The target was asparaginase, with this sequence: MIQVFVTGGTFDKEYNYITGELYFKDTHLKEMFERGRSEVPIDVKTLMMIDSLEMGDDEHSIIVYNCRKAESNRILLTHGTDRMVDTARVLAEAGIAGKTIVLTGAMIPYAFGMSSDGFFNLGSALAFVQVLPPGIYIVMNGRYFEWNKVRKNRQTGTFEELEDK

The starting binder, a 90-residue minibinder, had this sequence: GEKDKREIRELAGELLRIIEMYQKGEGSPKEIKELLVKGLKKLEKLPLPKRLKSMIRDYMSIVEFPYDSDLLKMVKYLDKFVRRVERAAR

The two are predicted to dock like this:
Amino acid sequence: MIQVFVTGGTFDKEYNYITGELYFKDTHLKEMFERGRSEVPIDVKTLMMIDSLEMGDDEHSIIVYNCRKAESNRILLTHGTDRMVDTARVLAEAGIAGKTIVLTGAMIPYAFGMSSDGFFNLGSALAFVQVLPPGIYIVMNGRYFEWNKVRKNRQTGTFEELEDK
Amino acid sequence: GEKDKREIRELAGELLRIIEMYQKGEGSPKEIKELLVKGLKKLEKLPLPKRLKSMIRDYMSIVEFPYDSDLLKMVKYLDKFVRRVERAAR
Repeated sequence: MIQVFVTGGTFDKEYNYITGELYFKDTHLKEMFERGRSEVPIDVKTLMMIDSLEMGDDEHSIIVYNCRKAESNRILLTHGTDRMVDTARVLAEAGIAGKTIVLTGAMIPYAFGMSSDGFFNLGSALAFVQVLPPGIYIVMNGRYFEWNKVRKNRQTGTFEELEDK
Repeated sequence: GEKDKREIRELAGELLRIIEMYQKGEGSPKEIKELLVKGLKKLEKLPLPKRLKSMIRDYMSIVEFPYDSDLLKMVKYLDKFVRRVERAAR
């Protein structure tokens, strides 16, 4: 059983073609797992639906609390990419023992179809969360990273390893 | 202020002209992406509500990432957003 927590981010943004608004409505995660023909037992819980740039201490506390209280030791967290490394650090510093927590996201909303990286990143995150040892990880772009060895390269829109140890 | 509103309208107009140019088949995808991102970055720095700034950052991401046929669809979405921003600055 994989516990999946949704926090919003680009993954779940919708497009209003009348107003031009990008907005949150419902998570696409259940549909994405169904379209991928996933056989992995999952439980999807929406914690919040906000832009990661709007996350503060209260939002981080909600994420930490739910990750600590989850019955599963394998947690997949969907999150906006801009503050993903910050949330990973908060989780690591919270001292959650014995759990594998994988954060993932998308640069382009799933609602935008084949241009989105969301489906690919979700599949990768689902695979890595099942096999990685206890710890906090970011899974993006077909790779996994430990929470303290990664940054978002804003010029390429990809995640990459920090050079120093 | 009125100076900020004029600047917002001017940047919106520039973005709309770039979108129109691309829709007419002018400019390479690389050139259009660079122009749009540059204009969106300038717009983001102006005094806009946080929600609009968040959408500007989303659109920068959406227009930077690649597939040429998807760029035409993405600029159509951006066009409607930019027109909304322009109208709000009047």

All structures, and every gain, loss or lack of change described here, were computed rather than measured.

The first variant carried two substitutions in the binder's third helix, serine 54 to arginine and phenylalanine 65 to aspartate. The starting design could not be placed reliably on the target, so neither original residue had contacts that could be assigned. The variant ranked worse than the start, which remained the current lead. Its placement was also uncertain, leaving no structural explanation for the result.

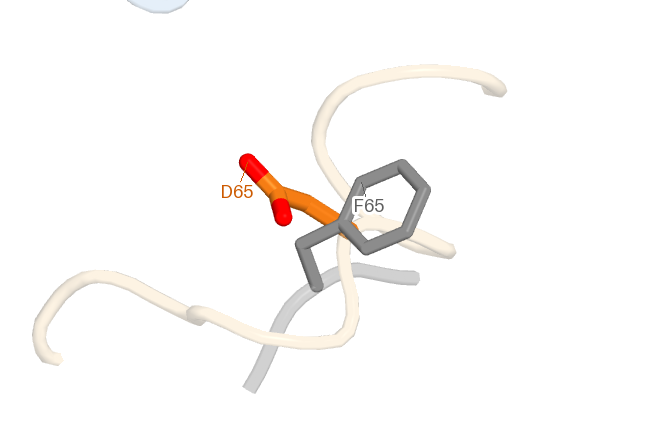
Phenylalanine 65 to aspartate, with the old binder laid onto the new pose; close-ups show the old side chain in gray, the new one in orange and target residues in blue, though none is near enough to be drawn here. The close-ups each come from a single predicted structure, whose polar contacts are dashed; some don't hold up in repeat predictions, and the text doesn't count them.

Serine 54 to glutamate was next combined with methionine 55 to tyrosine. These neighbors in the third helix likewise had no established partners on the target. The pair was computed to be unfavorable relative to the start. It introduced a negative charge beside a large aromatic ring, but without a dependable binding arrangement, neither could be linked to the decline.

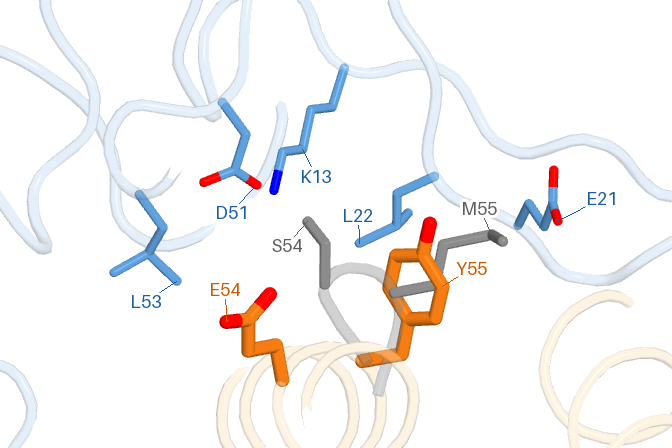
Serine 54 to glutamate and methionine 55 to tyrosine, with target residues Lys13, Glu21, Leu22, Asp51 and Leu53.

Another variant of the starting design changed arginine 51 to asparagine and aspartate 58 to asparagine, again at third-helix positions whose contacts were undefined. It ranked worse and was set aside. Two charged side chains had become neutral amides, but how the binder sat on the target was still too uncertain to say what either change had done.

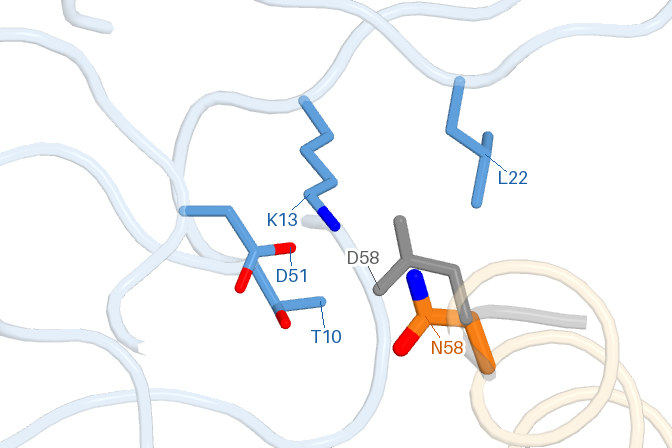
Aspartate 58 to asparagine, with target residues Thr10, Lys13, Leu22 and Asp51.

Methionine 55 to asparagine was then made alone, replacing a flexible, nonpolar side chain of the third helix that had no assignable contacts. This variant ranked far better than the start and became the current lead, so Asn55 was carried forward. The binder now had a well-defined position, in which Asn55 lay against the target's Leu22 and formed a hydrogen bond to its backbone. A short amide is well suited to pairing with an exposed backbone group on a strand, and this bond may have helped fix the helix in place. Methionine has no comparable polar group, and the tyrosine tried earlier, alongside another substitution, holds its hydroxyl much farther from the helix.

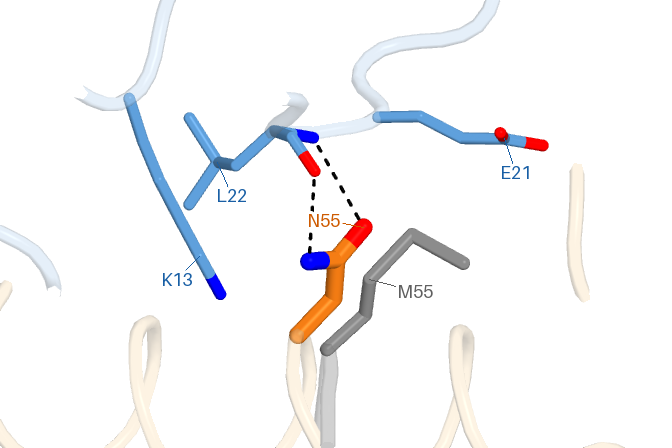
Methionine 55 to asparagine, with target residues Lys13, Glu21 and Leu22.

On this background, phenylalanine 65 to serine was paired with methionine 74 to glutamine. In the current lead, Phe65 at the end of the third helix rested against the target's Met107, Gln155, Thr156 and Gly157, while Met74 in the fourth helix touched target Phe112. The modelled interaction became much weaker. Ser65 made no persistent contact, whereas Gln74 stayed against Phe112 and added a hydrogen bond to target Tyr15. Elsewhere, hydrogen bonds were lost between binder Lys73 and target Ser115, and between the backbone of binder Tyr77 and target Tyr15. Removal of the aromatic ring was a plausible cause, although the substitution at position 74 could also have contributed.

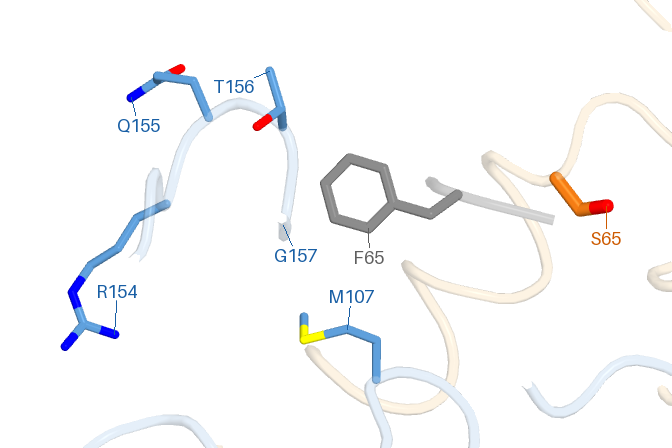
Phenylalanine 65 to serine, with target residues Met107, Arg154, Gln155, Thr156 and Gly157.

The next variant changed isoleucine 62 to leucine in the third helix and phenylalanine 81 to leucine in the fourth. Ile62 had been in contact with the target's Pro109 and Phe112, and Phe81 had covered its Gly20 and Glu21. The variant ranked far worse than the current lead. Leu62 retained Phe112 but touched target Ile108 in place of Pro109, and Leu81 reached only Gly20. Binder Leu52 also lost its contact with Glu21, and the backbone of binder Tyr77 no longer bonded to target Tyr15. Since both positions stayed hydrophobic, side-chain shape or size probably mattered at one or both.

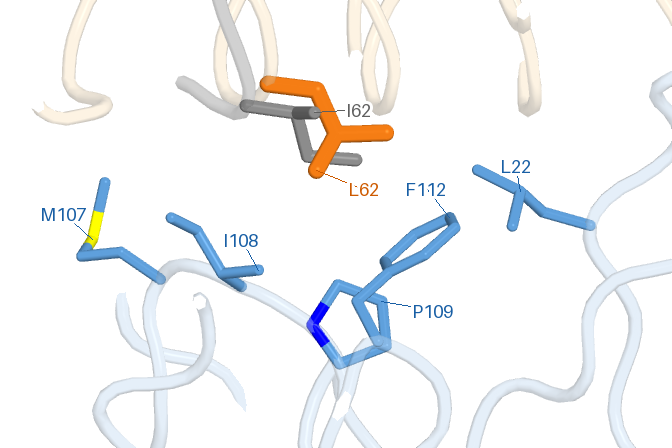
Isoleucine 62 to leucine, with target residues Leu22, Met107, Ile108, Pro109 and Phe112.

Phenylalanine 65 to asparagine was tested as a single substitution, exchanging the ring that lay against target Met107 and the Gln155 to Gly157 segment for an amide. It was computed to be unfavorable. Asn65 had no lasting contact with the target, and binder Lys73 lost its hydrogen bond to target Ser115. Binder Tyr67 gained contacts with target Met114 and Ser115, including a hydrogen bond from its own backbone to the latter, but these evidently did not compensate. This variant isolated the value of Phe65, whose broad face probably spanned a patch that a small polar group could not cover.

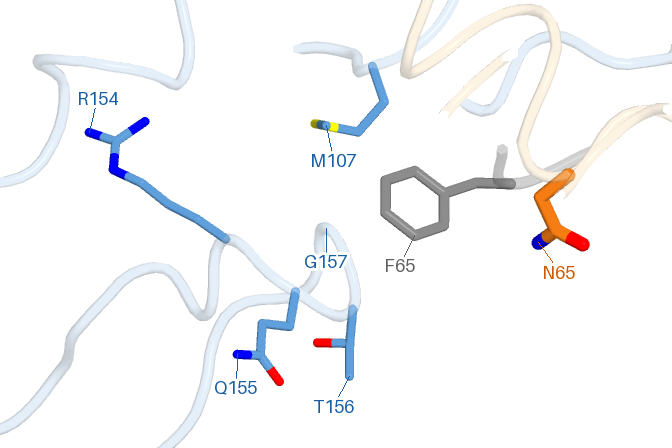
Phenylalanine 65 to asparagine, with target residues Met107 and Arg154 through Gly157.

Aspartate 58 to proline altered the middle of the third helix. Asp58 had formed a hydrogen bond with target Thr10 and a salt bridge with Lys13, and had lain against Lys13 and Leu22, although it was also near the like-charged Asp51 of the target. With proline, the modelled interaction got weaker. Only the Leu22 contact survived, binder Ser54 lost its hydrogen bonds to target Lys13 and Asp51, and binder Arg57 came close to another positive residue, target Arg154. Loss of the carboxylate probably undid a small polar network around Lys13. Proline, which lacks a backbone amide hydrogen, may also have disturbed the helix.

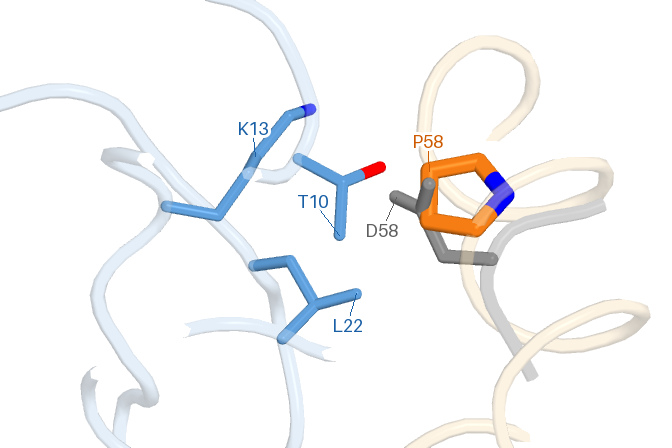
Aspartate 58 to proline, with target residues Thr10, Lys13 and Leu22.

Phenylalanine 65 to histidine was introduced together with aspartate 70 to arginine. Phe65 had occupied the patch around target Met107 and Thr156, and Asp70, in the fourth helix, had touched and hydrogen-bonded to target Ser115. The combination ranked worse than the current lead. His65 only grazed target Thr156 and Gly157. Arg70 remained against Ser115 without the hydrogen bond, and binder Lys73 lost its bond to that serine too. The smaller, more polar ring appeared to be an incomplete replacement for phenylalanine, but its effect could not be separated from the changes around Ser115.

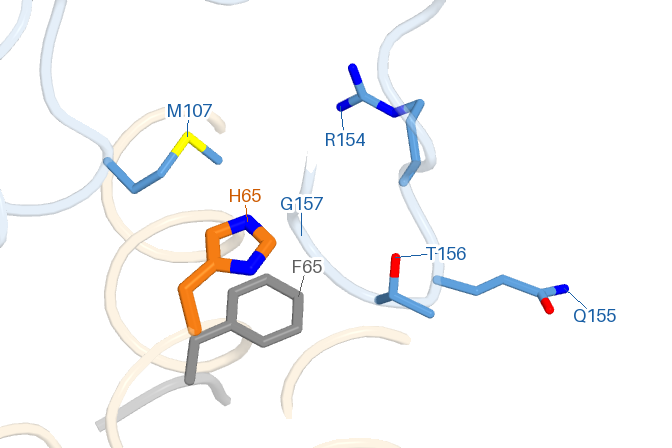
Phenylalanine 65 to histidine, with target residues Met107, Arg154, Gln155, Thr156 and Gly157.

Isoleucine 62 to histidine was made alone, at the position facing the target's Pro109 and Phe112. The substitution was computed to be strongly unfavorable. His62 formed a hydrogen bond to target Tyr15 and touched Leu22, Ile108 and Pro109, but no longer Phe112. Binder Tyr59 and Tyr67 gained contacts with target Tyr15 and Ser115, respectively. Meanwhile, binder Leu52 parted from target Glu21, and binder Ser54 and Asp58 lost their respective hydrogen bonds to target Lys13 and Thr10. A flat, polar ring probably fitted this largely nonpolar site poorly and displaced nearby interactions, at a cost that the new contacts did not repay.

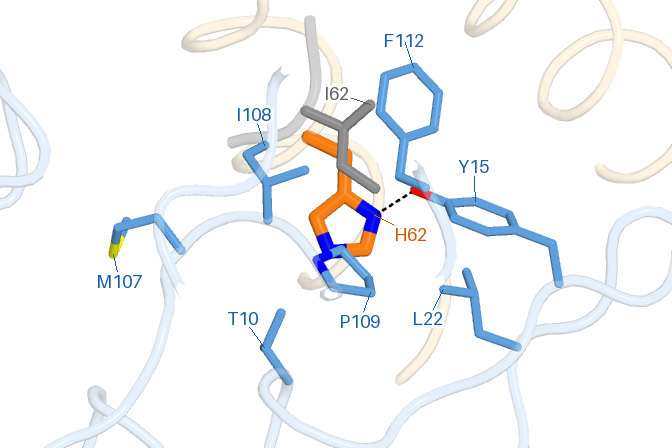
Isoleucine 62 to histidine, with target residues Thr10, Tyr15, Leu22, Met107, Ile108, Pro109 and Phe112.

Tyrosine 67 to proline was then combined with arginine 84 to histidine. Tyr67, in the loop between the third and fourth helices, had no consistent target contact in the current lead. Arg84, in the fourth helix, lay against target Thr19 and Glu21 and formed a salt bridge with the latter. The modelled interaction got stronger, and this variant became the current lead, carrying Pro67 and His84 forward with Asn55. Pro67 itself had no regular partner, but its neighbor Pro66 now touched target Ile108. His84 kept both contacts of the arginine, with a hydrogen bond to Glu21 replacing the salt bridge. Proline may have stiffened the loop in a useful shape, and histidine may have provided similar contacts with less flexibility, but neither substitution was tested alone.

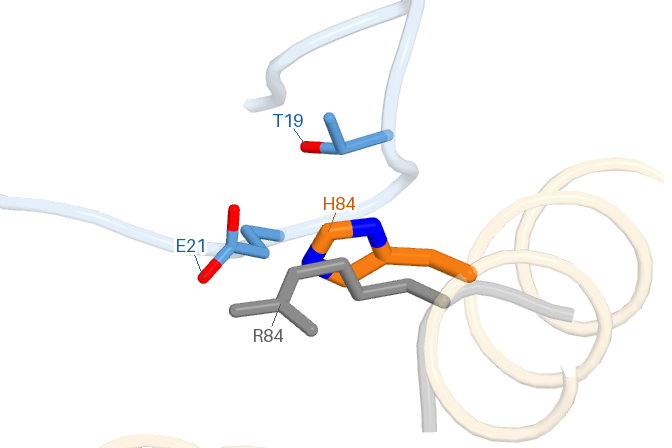
Arginine 84 to histidine, with target residues Thr19 and Glu21.

In the fourth helix of this lead, tyrosine 77 to arginine replaced a residue that lay against target Tyr15 and Phe112 and whose backbone hydrogen-bonded to Tyr15. The variant ranked about the same, and the current lead was retained. Arg77 touched both aromatic residues, although the backbone bond was absent. Its long chain and flat guanidinium group may have supplied much of the surface that the ring had offered.

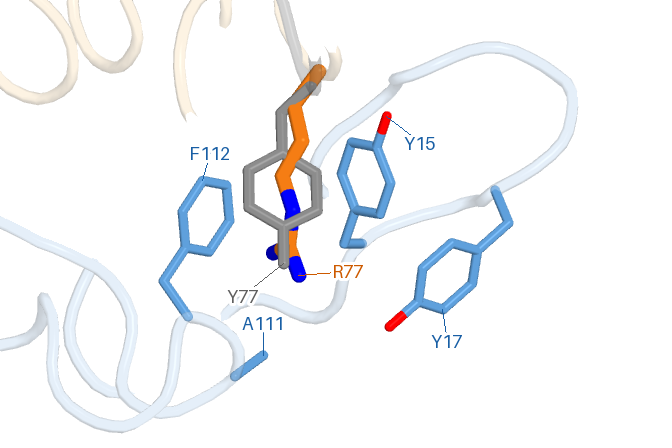
Tyrosine 77 to arginine, with target residues Tyr15, Tyr17, Ala111 and Phe112.

Tyrosine 77 to lysine changed the same contact with target Tyr15 and Phe112. The modelled interaction was essentially unchanged, and the substitution was not kept. Lys77 also reached both rings without the backbone bond, while contacts were lost between binder Leu52 and target Glu21 and between binder Lys80 and target Tyr17. A long run of methylene groups thus seemed sufficient at this position, even with a charge at its tip.

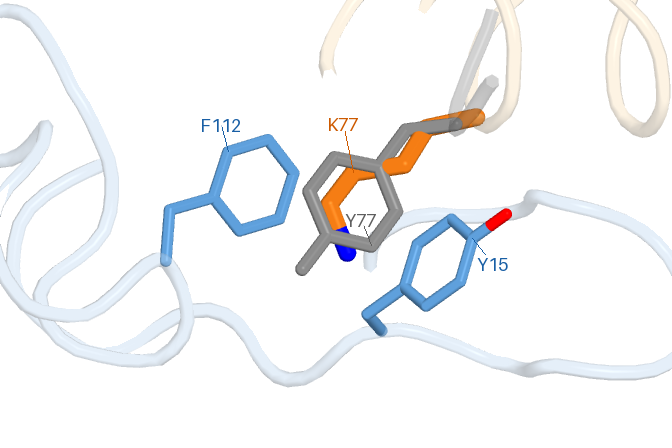
Tyrosine 77 to lysine, with target residues Tyr15 and Phe112.

Phenylalanine 65 to asparagine appeared again, this time with histidine 84 to tyrosine. Phe65 still covered target Met107 and Gln155 through Gly157, and His84 touched target Thr19 and Glu21, with a hydrogen bond to the glutamate. Against the current lead, this pair ranked worse. Asn65 reached only Met107, and Tyr84 kept both neighbors but lacked the hydrogen bond. Binder Ser61 gained a bond to the backbone of Met107. The decline agreed with the earlier result for Asn65 alone, so it said little about tyrosine at position 84.

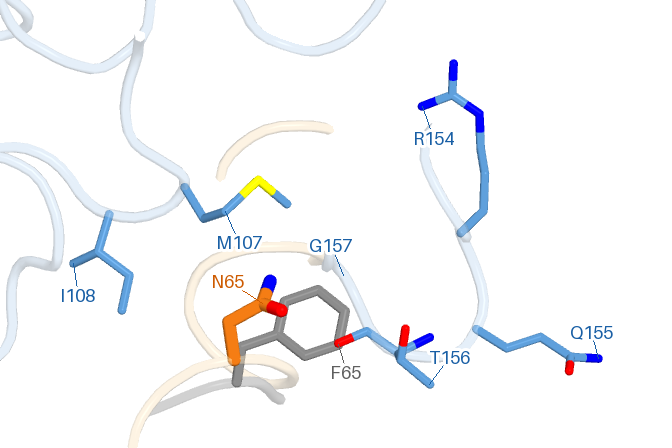
Phenylalanine 65 to asparagine, with target residues Met107, Ile108 and Arg154 through Gly157.

Leucine 52 to methionine, in the third helix, was accompanied by lysine 80 to asparagine in the fourth. Leu52 had touched target Glu21, and Lys80 had rested on target Tyr17. Together they were computed to be roughly neutral, and the current lead stayed in place. Met52 had no stable contact, whereas Asn80 formed hydrogen bonds to target Tyr15 and the backbone of Tyr17. A gain at one site may have offset a loss at the other, or both may have mattered little.

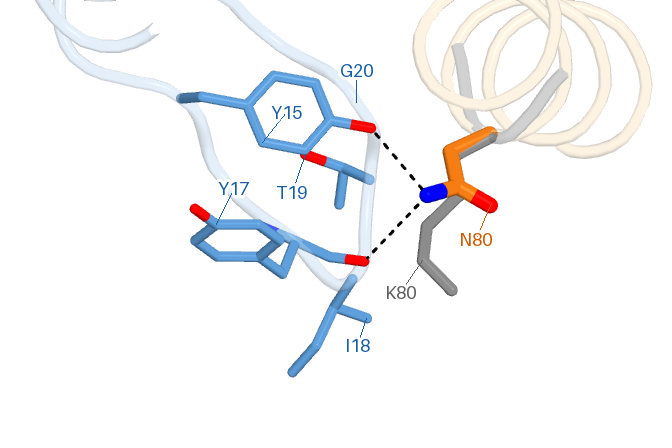
Lysine 80 to asparagine, with target residues Tyr15, Tyr17, Ile18, Thr19 and Gly20.

Tyrosine 77 to phenylalanine removed the hydroxyl from the ring lying against target Tyr15 and Phe112. The variant ranked about level with the current lead and did not replace it. Phe77 preserved both contacts and the bond from its backbone to Tyr15, which suggested that the hydroxyl contributed little.

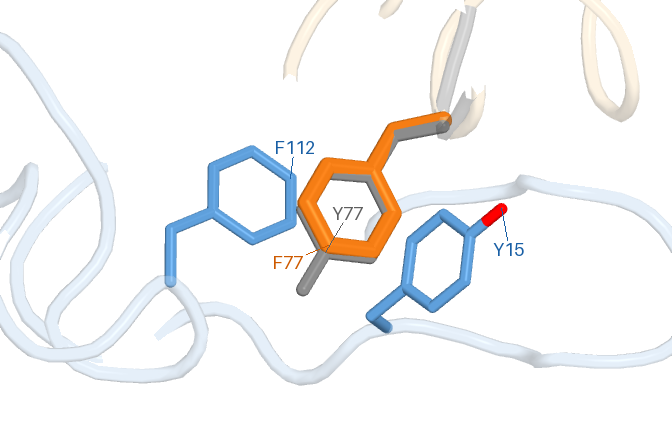
Tyrosine 77 to phenylalanine, with target residues Tyr15 and Phe112.

The best design overall contained methionine 55 to asparagine, tyrosine 67 to proline and arginine 84 to histidine. It ranked far better than the start and had a confidently predicted interface. Its sequence was: GEKDKREIRELAGELLRIIEMYQKGEGSPKEIKELLVKGLKKLEKLPLPKRLKSNIRDYMSIVEFPPDSDLLKMVKYLDKFVRHVERAAR

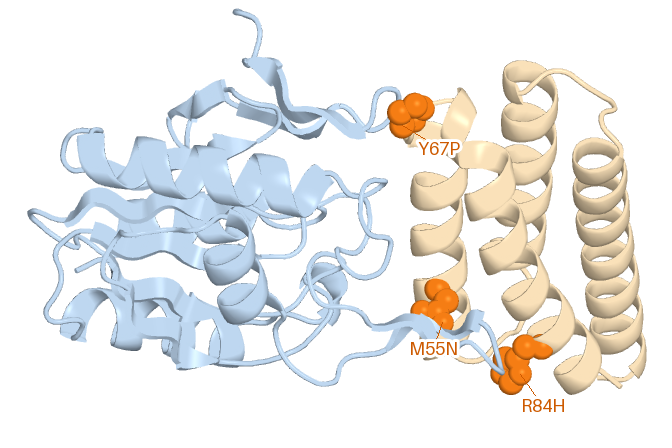
The whole final complex, with the target in pale blue, the binder in pale orange and the side chains that differ from the start as orange spheres.

The predictions favored a binder whose third and fourth helices combined well-placed polar groups with closely fitted nonpolar ones. The clearest preference was for a short amide at position 55, bonded to the backbone of target Leu22. Beside it, binder Asp58 engaged target Thr10 and Lys13, and binder Ser54 engaged Lys13 and Asp51. Position 62 was best served by isoleucine, which in the final design met target Ile108, Pro109 and Phe112, and position 65 by phenylalanine across target Met107 and Gln155 through Gly157.

The target segment from Thr19 to Glu21 was met by a salt bridge from binder Arg51, hydrogen bonds from Tyr59 and His84, and the ring of Phe81, while binder Asp70 and Lys73 bonded to target Ser115. The separate contributions of these residues were not established, and Pro67 and His84 were favored only as a pair. Position 77 was permissive, accepting aromatic or long basic side chains against target Tyr15 and Phe112. The predictions argued against small or polar residues at 65, histidine at 62, proline at 58 and the joint change to leucine at 62 and 81, and they did not reward new hydrogen bonds that came at the expense of the fit at positions 62 and 65.